# Side-chain requirements of a minibinder against UPF0102 protein ALMA_0671

The surface that the binder covers on UPF0102 protein ALMA_0671, from Alloscardovia, consists of an exposed helix, the strands beside it and their adjoining loops. The helix offers aromatic and small nonpolar side chains along with a glutamate, while the strands present backbone groups and basic residues. A helical minibinder of 92 residues lies across this site, touching it mainly through its first helix.

Target sequence: MTTTSTLLPPDSGDDSTRGRAPLRPSSTLGRFGENYACEYLTALGWSVLDRNWYCRFGEIDIVALCPETGEMKVPVLVFIEVKTRTSRAYGDPLDAITPTKCVHLRKAAVSWMAQHHAQTPRLVRFDAIGIIVTRGTVTELTHVRRIGS

Starting binder sequence: SLEEEKEELIRIVHESYMLAKQLEKVTGSKEIVKLGQRLINAVREWFKQLKSPKGREEVLEAIKKTIENAKKVKGAEEIIKLLEEARKIVEQ

Predicted starting complex, target first:
């Protein structure tokens, strides 16, 4: 979202050479949702490695490490999209995650791993977290594993 | 699965903890926040122990203590409601 100022970069498609301005910081609601999601993942015992990481393919909201568990024998590197809404009036928050977004997320993840290759586990996964906030309280949190697969 | 069961319980106790942090800003009551963090840690440990009976008892005791302290603080009704929901899940 651009401000009302008259000199902001033009709006255009994400992939064009005269594309939109670089990805913008999350909105206030989006920042709340991302913060909530990070604390939730930490409560699960995951490690948050990065947030709001940018590259030419887009932004990765959260990069996290899901530790070895009794069911999963190795750590999993998880790239996570967070969507936050104040109601379900416009559908499930996760409906906003399109096939195109999944492609961009995968490309961004490859870029992230190239820059962090010494620390990259063997298993990679793409997840989504949808959050509904009503009057300052999270009333729903949905964690979907393996989006776009 | 065991991970899905952990996620269900963590969702509830985590929200109660987040509400406790909001309430602390208004009331200055820090004990619910401290106990909420201890409860989250106990849940994680219980699931690391593959839901051992000892870990279950420790989670139940942590819930009980958090509820007892929350009852002393005005405005903690939703926190208590969430913790009672968590207790029912653990007792199943």
């Amino acid at each position: 979202m651009t401000t009302t100022s008259t000199l902001l970069p033009p709006d255009s498609g994400d992939d064009s050479t005269r594309g939109r301005a670089p990805l913008r910081p999350s909105s206030t609601l989006g920042r709340f949702g991302e913060n909530y999601a990070c604390e939730y993942l930490t409560a699960l015992g995951w490690s948050v490695l990065d947030r709001n990481w940018y590259c030419r393919f887009g932004e990765i909201d959260i990069v996290a490490l899901c530790p070895e568990t009794g069911e999963m024998k190795v750590p999993v590197l998880v790239f996570i999209e967070v969507k936050t809404r104040t109601s379900r009036a416009y559908g499930d928050p996760l409906d906003a995650i399109t096939p195109t977004k999944c492609v961009h997320l995968r490309k961004a993840a490859v870029s992230w791993m190239a820059q962090h290759h010494a620390q990259t586990p063997r298993l990679v996964r793409f997840d989504a977290i949808g959050i509904i906030v009503t009057r300052g309280t999270v009333t729903e949190l949905t964690h979907v594993r393996r989006i776009g697969s | 699965s065991l991970e899905e069961e952990k996620e269900e319980l963590i969702r509830i106790v985590h929200e109660s903890y987040m509400l406790a942090k909001q309430l602390e800003k208004v009331t200055g009551s820090k004990e619910i926040v401290k106990l909420g963090q201890r409860l989250i840690n106990a849940v994680r440990e219980w699931f690391k122990q593959l839901k051992s009976p000892k870990g279950r008892e420790e989670v139940l005791e942590a819930i009980k203590k958090t509820i007892e302290n929350a009852k002393k603080v005005k405005g903690a009704e939703e926190i208590i409601k969430l913790l009672e929901e968590a207790r029912k899940i653990v007792e199943q």

All structures and outcomes here come from computational prediction, and none has been checked by experiment. Each round mutates the parent sequence, meaning the best design so far, and is compared with it. Mutations always refer to the binder.

## 1. Round one: I10G

With I10G, predicted affinity falls sharply. In the parent sequence, binder I10 sits in the first helix and rests against Y40, A43 and L44, a hydrophobic patch on the target helix. The glycine variant yields no reliable bound structure, so its contacts cannot be described. Glycine removes the side chain that covers this patch and also favors helices poorly, and either effect could account for the loss. The mutation is discarded.

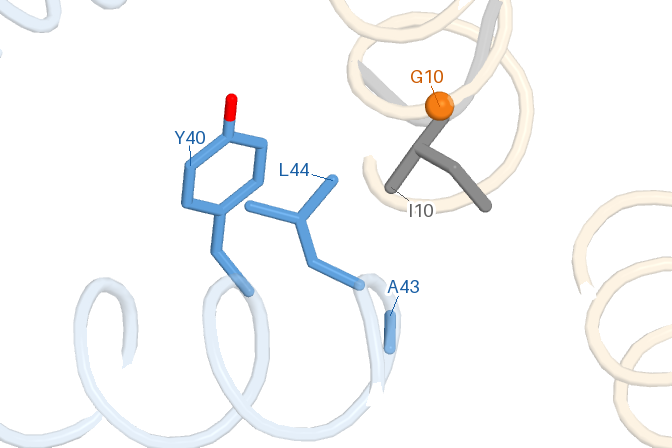
I10G near target Y40, A43 and L44, with the variant laid onto the earlier pose, the old side chain in gray, the new residue in orange and target residues in blue. Only one of the repeated predictions is pictured each time, with dashes for its possible hydrogen bonds; the description keeps to bonds found in a majority of the models.

## 2. Round two: E3I+R44N

The pair E3I+R44N leaves predicted affinity essentially unchanged. Binder E3, near the start of the first helix, only grazes the target, as does the isoleucine replacing it. Binder R44, in the second helix, hydrogen bonds to the backbone of target T42 and A43 and leans against A43 and L44. Asparagine keeps only the bond to A43.

Elsewhere, binder H14 gains a hydrogen bond to the backbone of target Y40, and binder K6 stops packing against target L44. A short polar residue seems tolerable at position 44, at least alongside E3I. The parent sequence is retained.

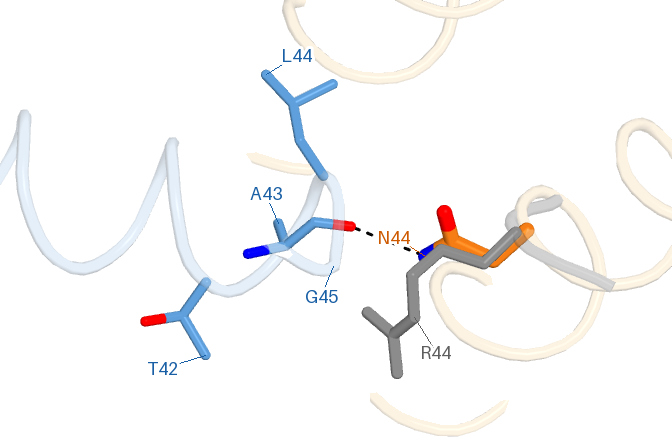
R44N beside target T42, A43, L44 and G45.

## 3. Round three: K6H+I10M

Predicted affinity rises with K6H+I10M. Both positions lie in the first helix and face target L44. Binder K6 touches that leucine and hydrogen bonds to its backbone, whereas histidine keeps the touch without the bond. Methionine at position 10 contacts target A43 and L44 but gives up the isoleucine's contact with Y40. Binder R44 trades packing against target A43 for G45, and binder E15 loses its hydrogen bond to target Y36.

These contacts do not explain the gain. Flexible methionine may fit the patch more comfortably than branched isoleucine, but the credit cannot be divided between the mutations. Both enter the parent sequence.

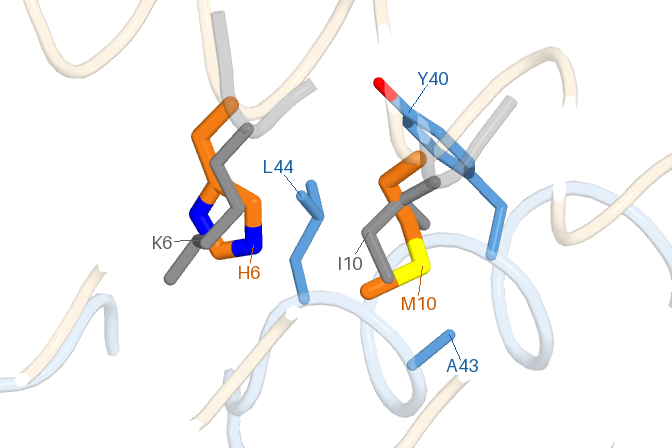
I10M and K6H with target Y40, A43 and L44.

## 4. Round four: E15R

E15R raises predicted affinity. In the parent sequence, binder E15 extends from the first helix toward target Y36, V138 and T139 but hardly engages them. Arginine hydrogen bonds to the backbone of V138 and T139 and lies against T139. Binder R11 also comes into contact with target Y40, and binder H14 with A43, while binder R44 leaves target G45.

Exposed carbonyls along a strand need hydrogen-bond donors, which arginine supplies and a charged glutamate cannot. This is a plausible source of the improvement, and E15R is carried forward.

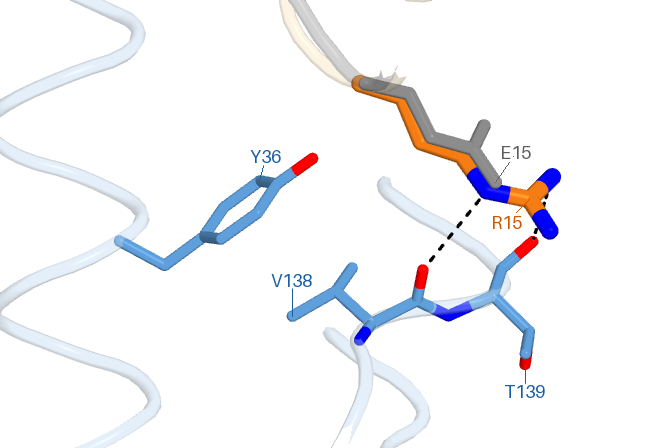
E15R with target Y36, V138 and T139.

## 5. Round five: R15Y

On introducing R15Y, predicted affinity drops steeply. Tyrosine keeps a hydrogen bond to the backbone of target V138 and settles against that residue, but loses the arginine's bond and packing at T139. One helical turn away, binder L19 parts from target T137. The rigid ring may be hard to accommodate beside the strand without disturbing its neighbors. Arginine stays in the parent sequence.

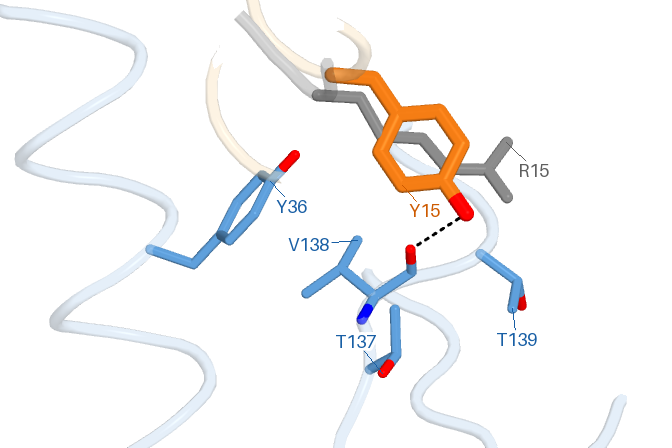
R15Y with target Y36, T137, V138 and T139.

## 6. Round six: R15Q

R15Q makes no appreciable difference to predicted affinity. Glutamine retains the hydrogen bond to the backbone of target V138 and forfeits the contacts with T139, while binder R11 loses touch with target Y40.

Neither a positive charge nor contact with T139 therefore appears essential, and losing T139 is unlikely by itself to explain the tyrosine result. What arginine and glutamine share is a flexible chain ending in a hydrogen-bond donor. With nothing gained, the parent sequence keeps R15.

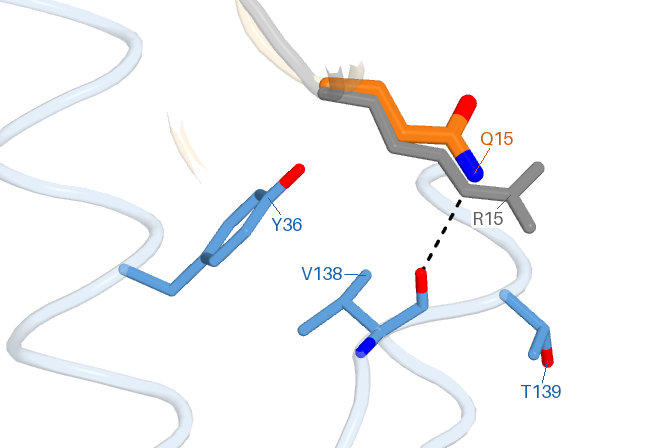
R15Q with target Y36, V138 and T139.

## 7. Round seven: E7S+H14I

The combination E7S+H14I lowers predicted affinity greatly. Binder E7, in the first helix, rests against target H143, and serine instead hydrogen bonds to target Y40 and R145. Binder H14 spreads over Y36, E39, Y40 and A43 of the target helix and bonds to the Y40 backbone. Isoleucine reaches only Y40.

Replacing a flat ring with a branched side chain uncovers much of this surface, which may explain the fall. The lost charge at position 7 could also contribute, and the two effects are not separated. Neither mutation is kept.

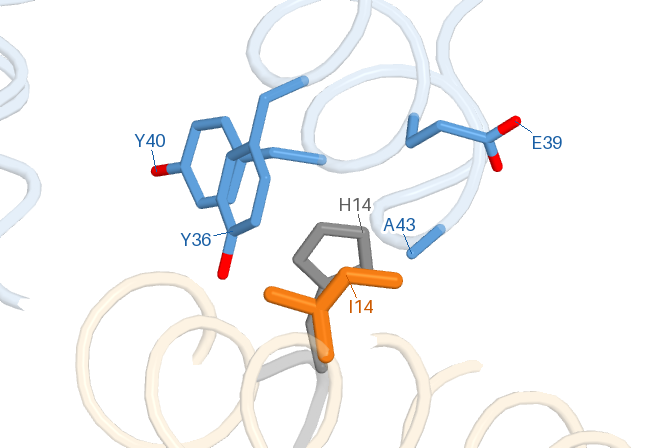
H14I with target Y36, E39, Y40 and A43.

## 8. Round eight: K21P+Q22R

A large fall in predicted affinity follows K21P+Q22R. Late in the first helix, binder K21 forms a salt bridge with target E39, and binder Q22 hydrogen bonds to the backbone of target G136. Neither replacement makes a lasting contact. Binder L19 also separates from target T137, and binder R44 from target L44.

Proline lacks a backbone amide hydrogen and tends to bend or break helices, so it may disrupt more than the salt bridge, although its share of the loss is unknown. The parent sequence stands.

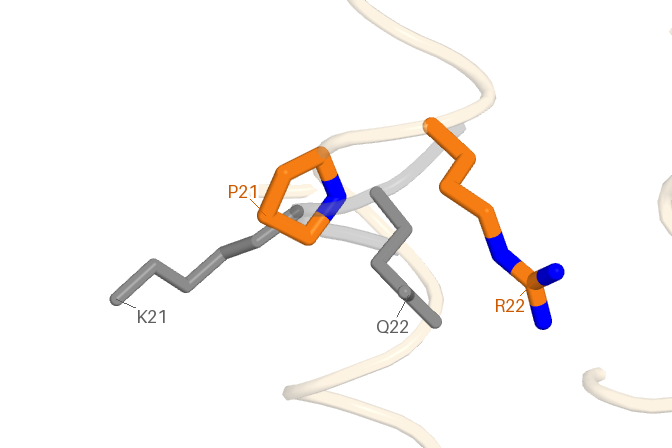
Q22R and K21P, with the old binder laid onto the new pose and no target residue close enough to be drawn.

## 9. Round nine: M10L

Predicted affinity falls markedly with M10L. Leucine touches target A43 and L44 just as methionine does, and the only contact lost is between binder R44 and target L44. So small a change in contacts does little to explain the result. One possibility is that the forked end of leucine fits less well than the slender methionine chain, nudging the neighboring helix. Methionine is retained.

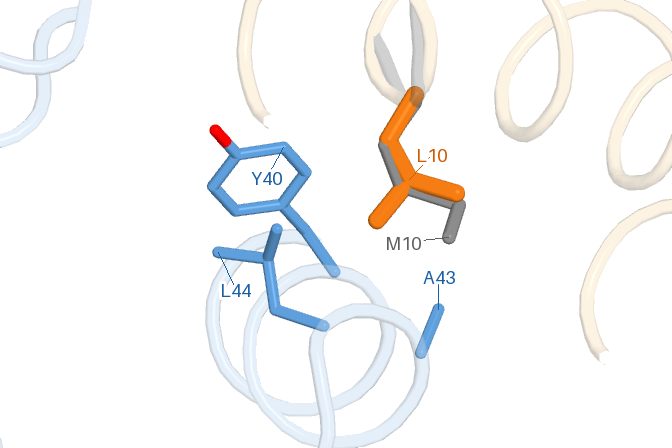
M10L with target Y40, A43 and L44.

## 10. Round ten: M10F

Under M10F, predicted affinity falls far below that of the parent sequence. Phenylalanine adds target Y40 to the contacts with A43 and L44, and binder Q22 gains a hydrogen bond to target T137. However, binder R11 loses target Y40, and binder H14 loses target E39 and A43.

The bulky ring seems to gain its contact at its neighbors' expense. Together with the leucine result, this suggests that shape matters at position 10 as well as hydrophobicity. The mutation is dropped.

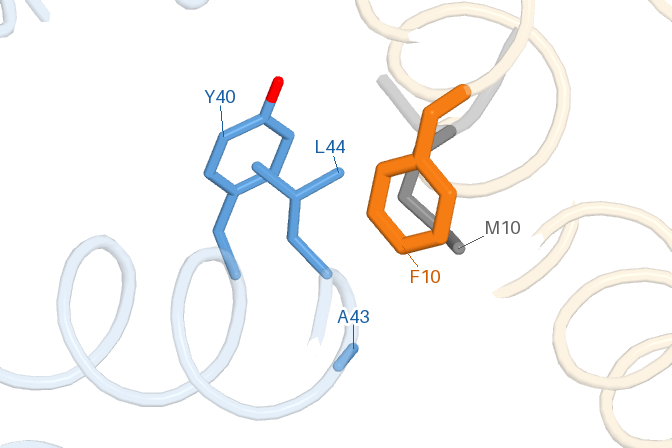
M10F with target Y40, A43 and L44.

## 11. Round eleven: E7R

E7R brings a steep decline in predicted affinity. Where binder E7 lies against target H143, arginine reaches L44, H143 and R145, placing its positive charge close to that of R145. Binder R11 loses contact with target Y40, and binder R44 with target L44. Repulsion from this basic part of the target probably outweighs the broader packing, and the parent sequence keeps its glutamate.

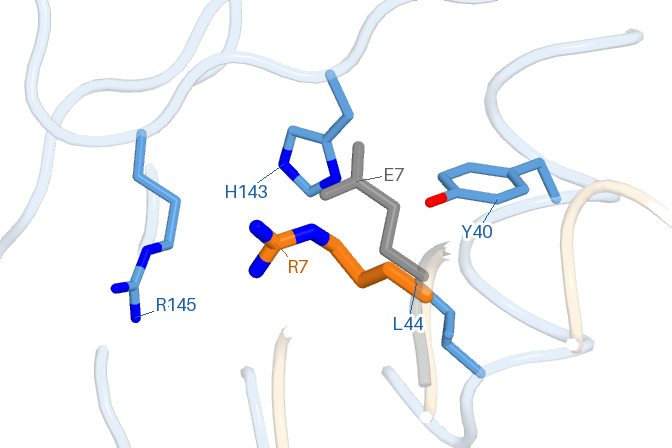
E7R with target Y40, L44, H143 and R145.

## 12. Round twelve: R44L

With R44L, predicted affinity is greatly reduced. Binder R44 hydrogen bonds to the backbone of target A43 and lies alongside target L44, whereas the leucine variant has no dependable docked arrangement to inspect.

Carbonyls at the end of a helix lack their usual partners and welcome a side-chain donor. Arginine can provide one, as can the asparagine of round two, but leucine cannot, which may explain the difference. The mutation is not adopted.

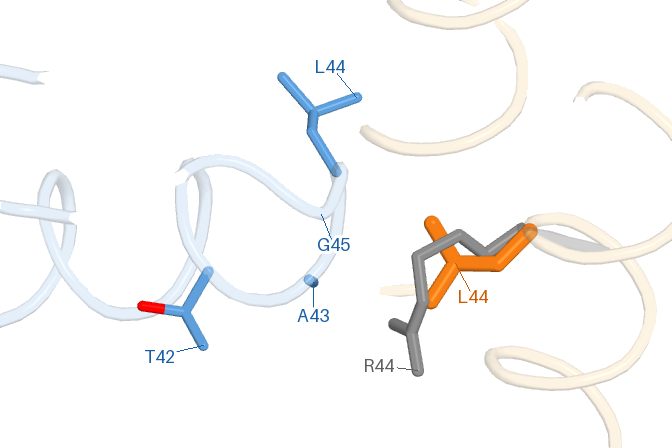
R44L near target T42, A43, L44 and G45.

## 13. Round thirteen: H14F

Predicted affinity rises on making H14F. Phenylalanine covers the same target residues as histidine, namely Y36, E39, Y40 and A43, but cannot form the hydrogen bond to the Y40 backbone. Binder M10 now reaches target Y40 as well.

The hydrogen bond is evidently dispensable, and a larger, less polar ring probably suits this tyrosine-lined surface better. The narrow reach of isoleucine in round seven is consistent with a preference for a broad, flat side chain. H14F joins the parent sequence.

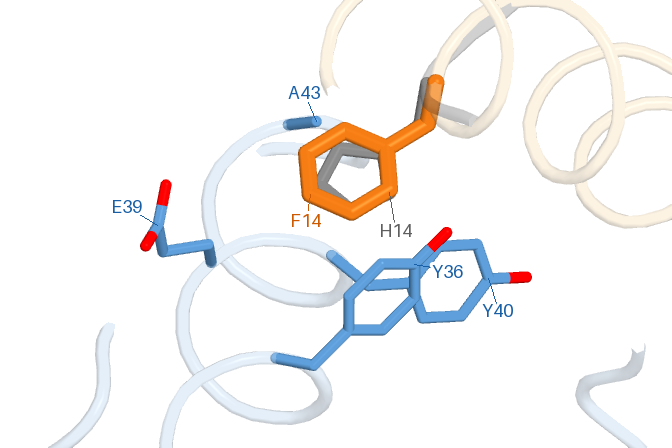
H14F with target Y36, E39, Y40 and A43.

## 14. Round fourteen: L50F

After L50F, predicted affinity holds about level. Binder L50 lies in a loop and only brushes G70 in a target loop. Phenylalanine makes fuller contact with that glycine, while binder E7 ceases to pack against target H143. A glycine at the rim of the site offers little surface to bury, which may be why the larger side chain brings no benefit. The parent sequence is unchanged.

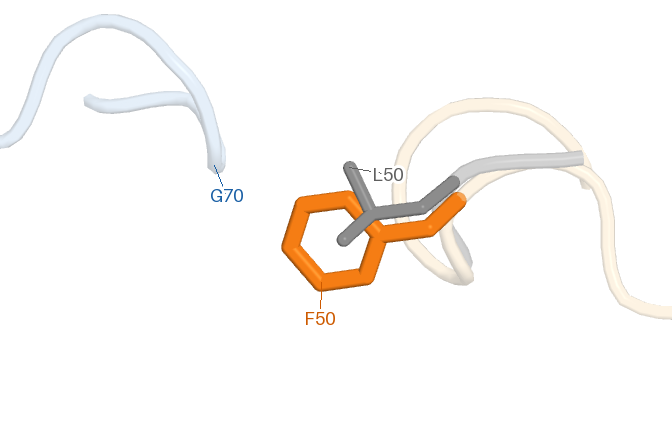
L50F beside target G70.

## 15. Round fifteen: E3Q

E3Q has little effect on predicted affinity. In the current parent sequence, binder E3 forms salt bridges with target R125 and R145 and rests against R145. The glutamine variant gives these up and makes a backbone hydrogen bond with target E71. Binder E7 also loses its hydrogen bond and packing with target H143.

Salt bridges at the edge of an interface compete with water and often contribute little, and the nearby binder E4 and E7 may still satisfy target R145. The mutation is not carried forward.

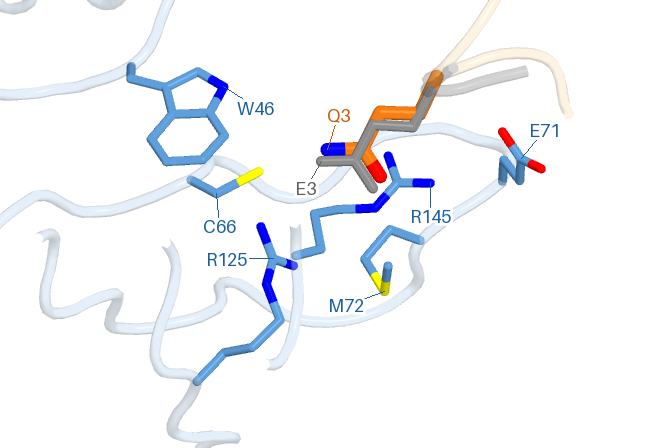
E3Q with target W46, C66, E71, M72, R125 and R145.

## 16. Round sixteen: H6W+R44I

Predicted affinity falls heavily with H6W+R44I. Tryptophan loses the contact that binder H6 makes with target L44 and only skims target Y40 and R145. Isoleucine at binder position 44 still touches target L44 but cannot bond to the A43 backbone. The binder shifts on the target, breaking its L2 contact with target E71 and the salt bridges from its E3 and E4 to target R125 and R145, respectively.

The missing donor echoes R44L, although the bulk of tryptophan could also displace the first helix. Both mutations are set aside.

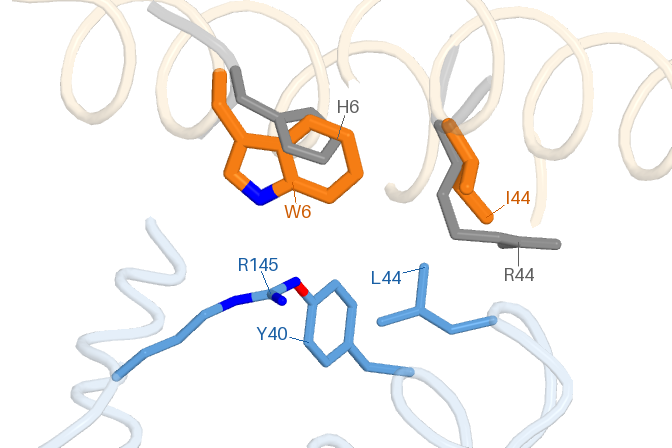
R44I and H6W with target Y40, L44 and R145, the old binder being laid onto the new pose.

## The resulting design and what the target favors

The best design overall emerges in round thirteen and carries K6H+I10M+H14F+E15R. Its predicted affinity is far above that of the starting binder, and its interface is modelled with confidence.

Final binder sequence: SLEEEHEELMRIVFRSYMLAKQLEKVTGSKEIVKLGQRLINAVREWFKQLKSPKGREEVLEAIKKTIENAKKVKGAEEIIKLLEEARKIVEQ

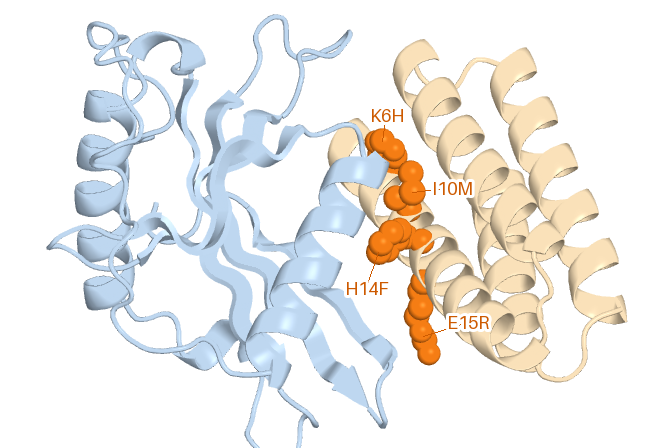
The whole final complex, with the target in pale blue, the binder in pale orange and the side chains that differ from the start as orange spheres.

The predictions favor a closely fitted nonpolar center on the binder's first helix. Position 10 does best with flexible methionine over target Y40, A43 and L44, and position 14 with phenylalanine across target Y36, E39, Y40 and A43. Binder H6, R11, M18, L19 and I40 surround this center, although their individual contributions are untested.

Around it, the predictions favor polar side chains matched to the target. Position 15 suits a flexible donor, arginine or glutamine, directed at the backbone of target V138. Position 44 appears to need a donor for the backbone of target A43, and position 7 suits glutamate beside target R145. Binder K21 pairs with target E39, while positions 3 and 50 tolerate the changes tried.

The substitutions to avoid are glycine, leucine or phenylalanine at binder position 10, tyrosine at 15, arginine at 7 and leucine at 44. Isoleucine at 14 or 44, tryptophan at 6, serine at 7, proline at 21 and arginine at 22 are also suspect, though they appear only in paired mutations.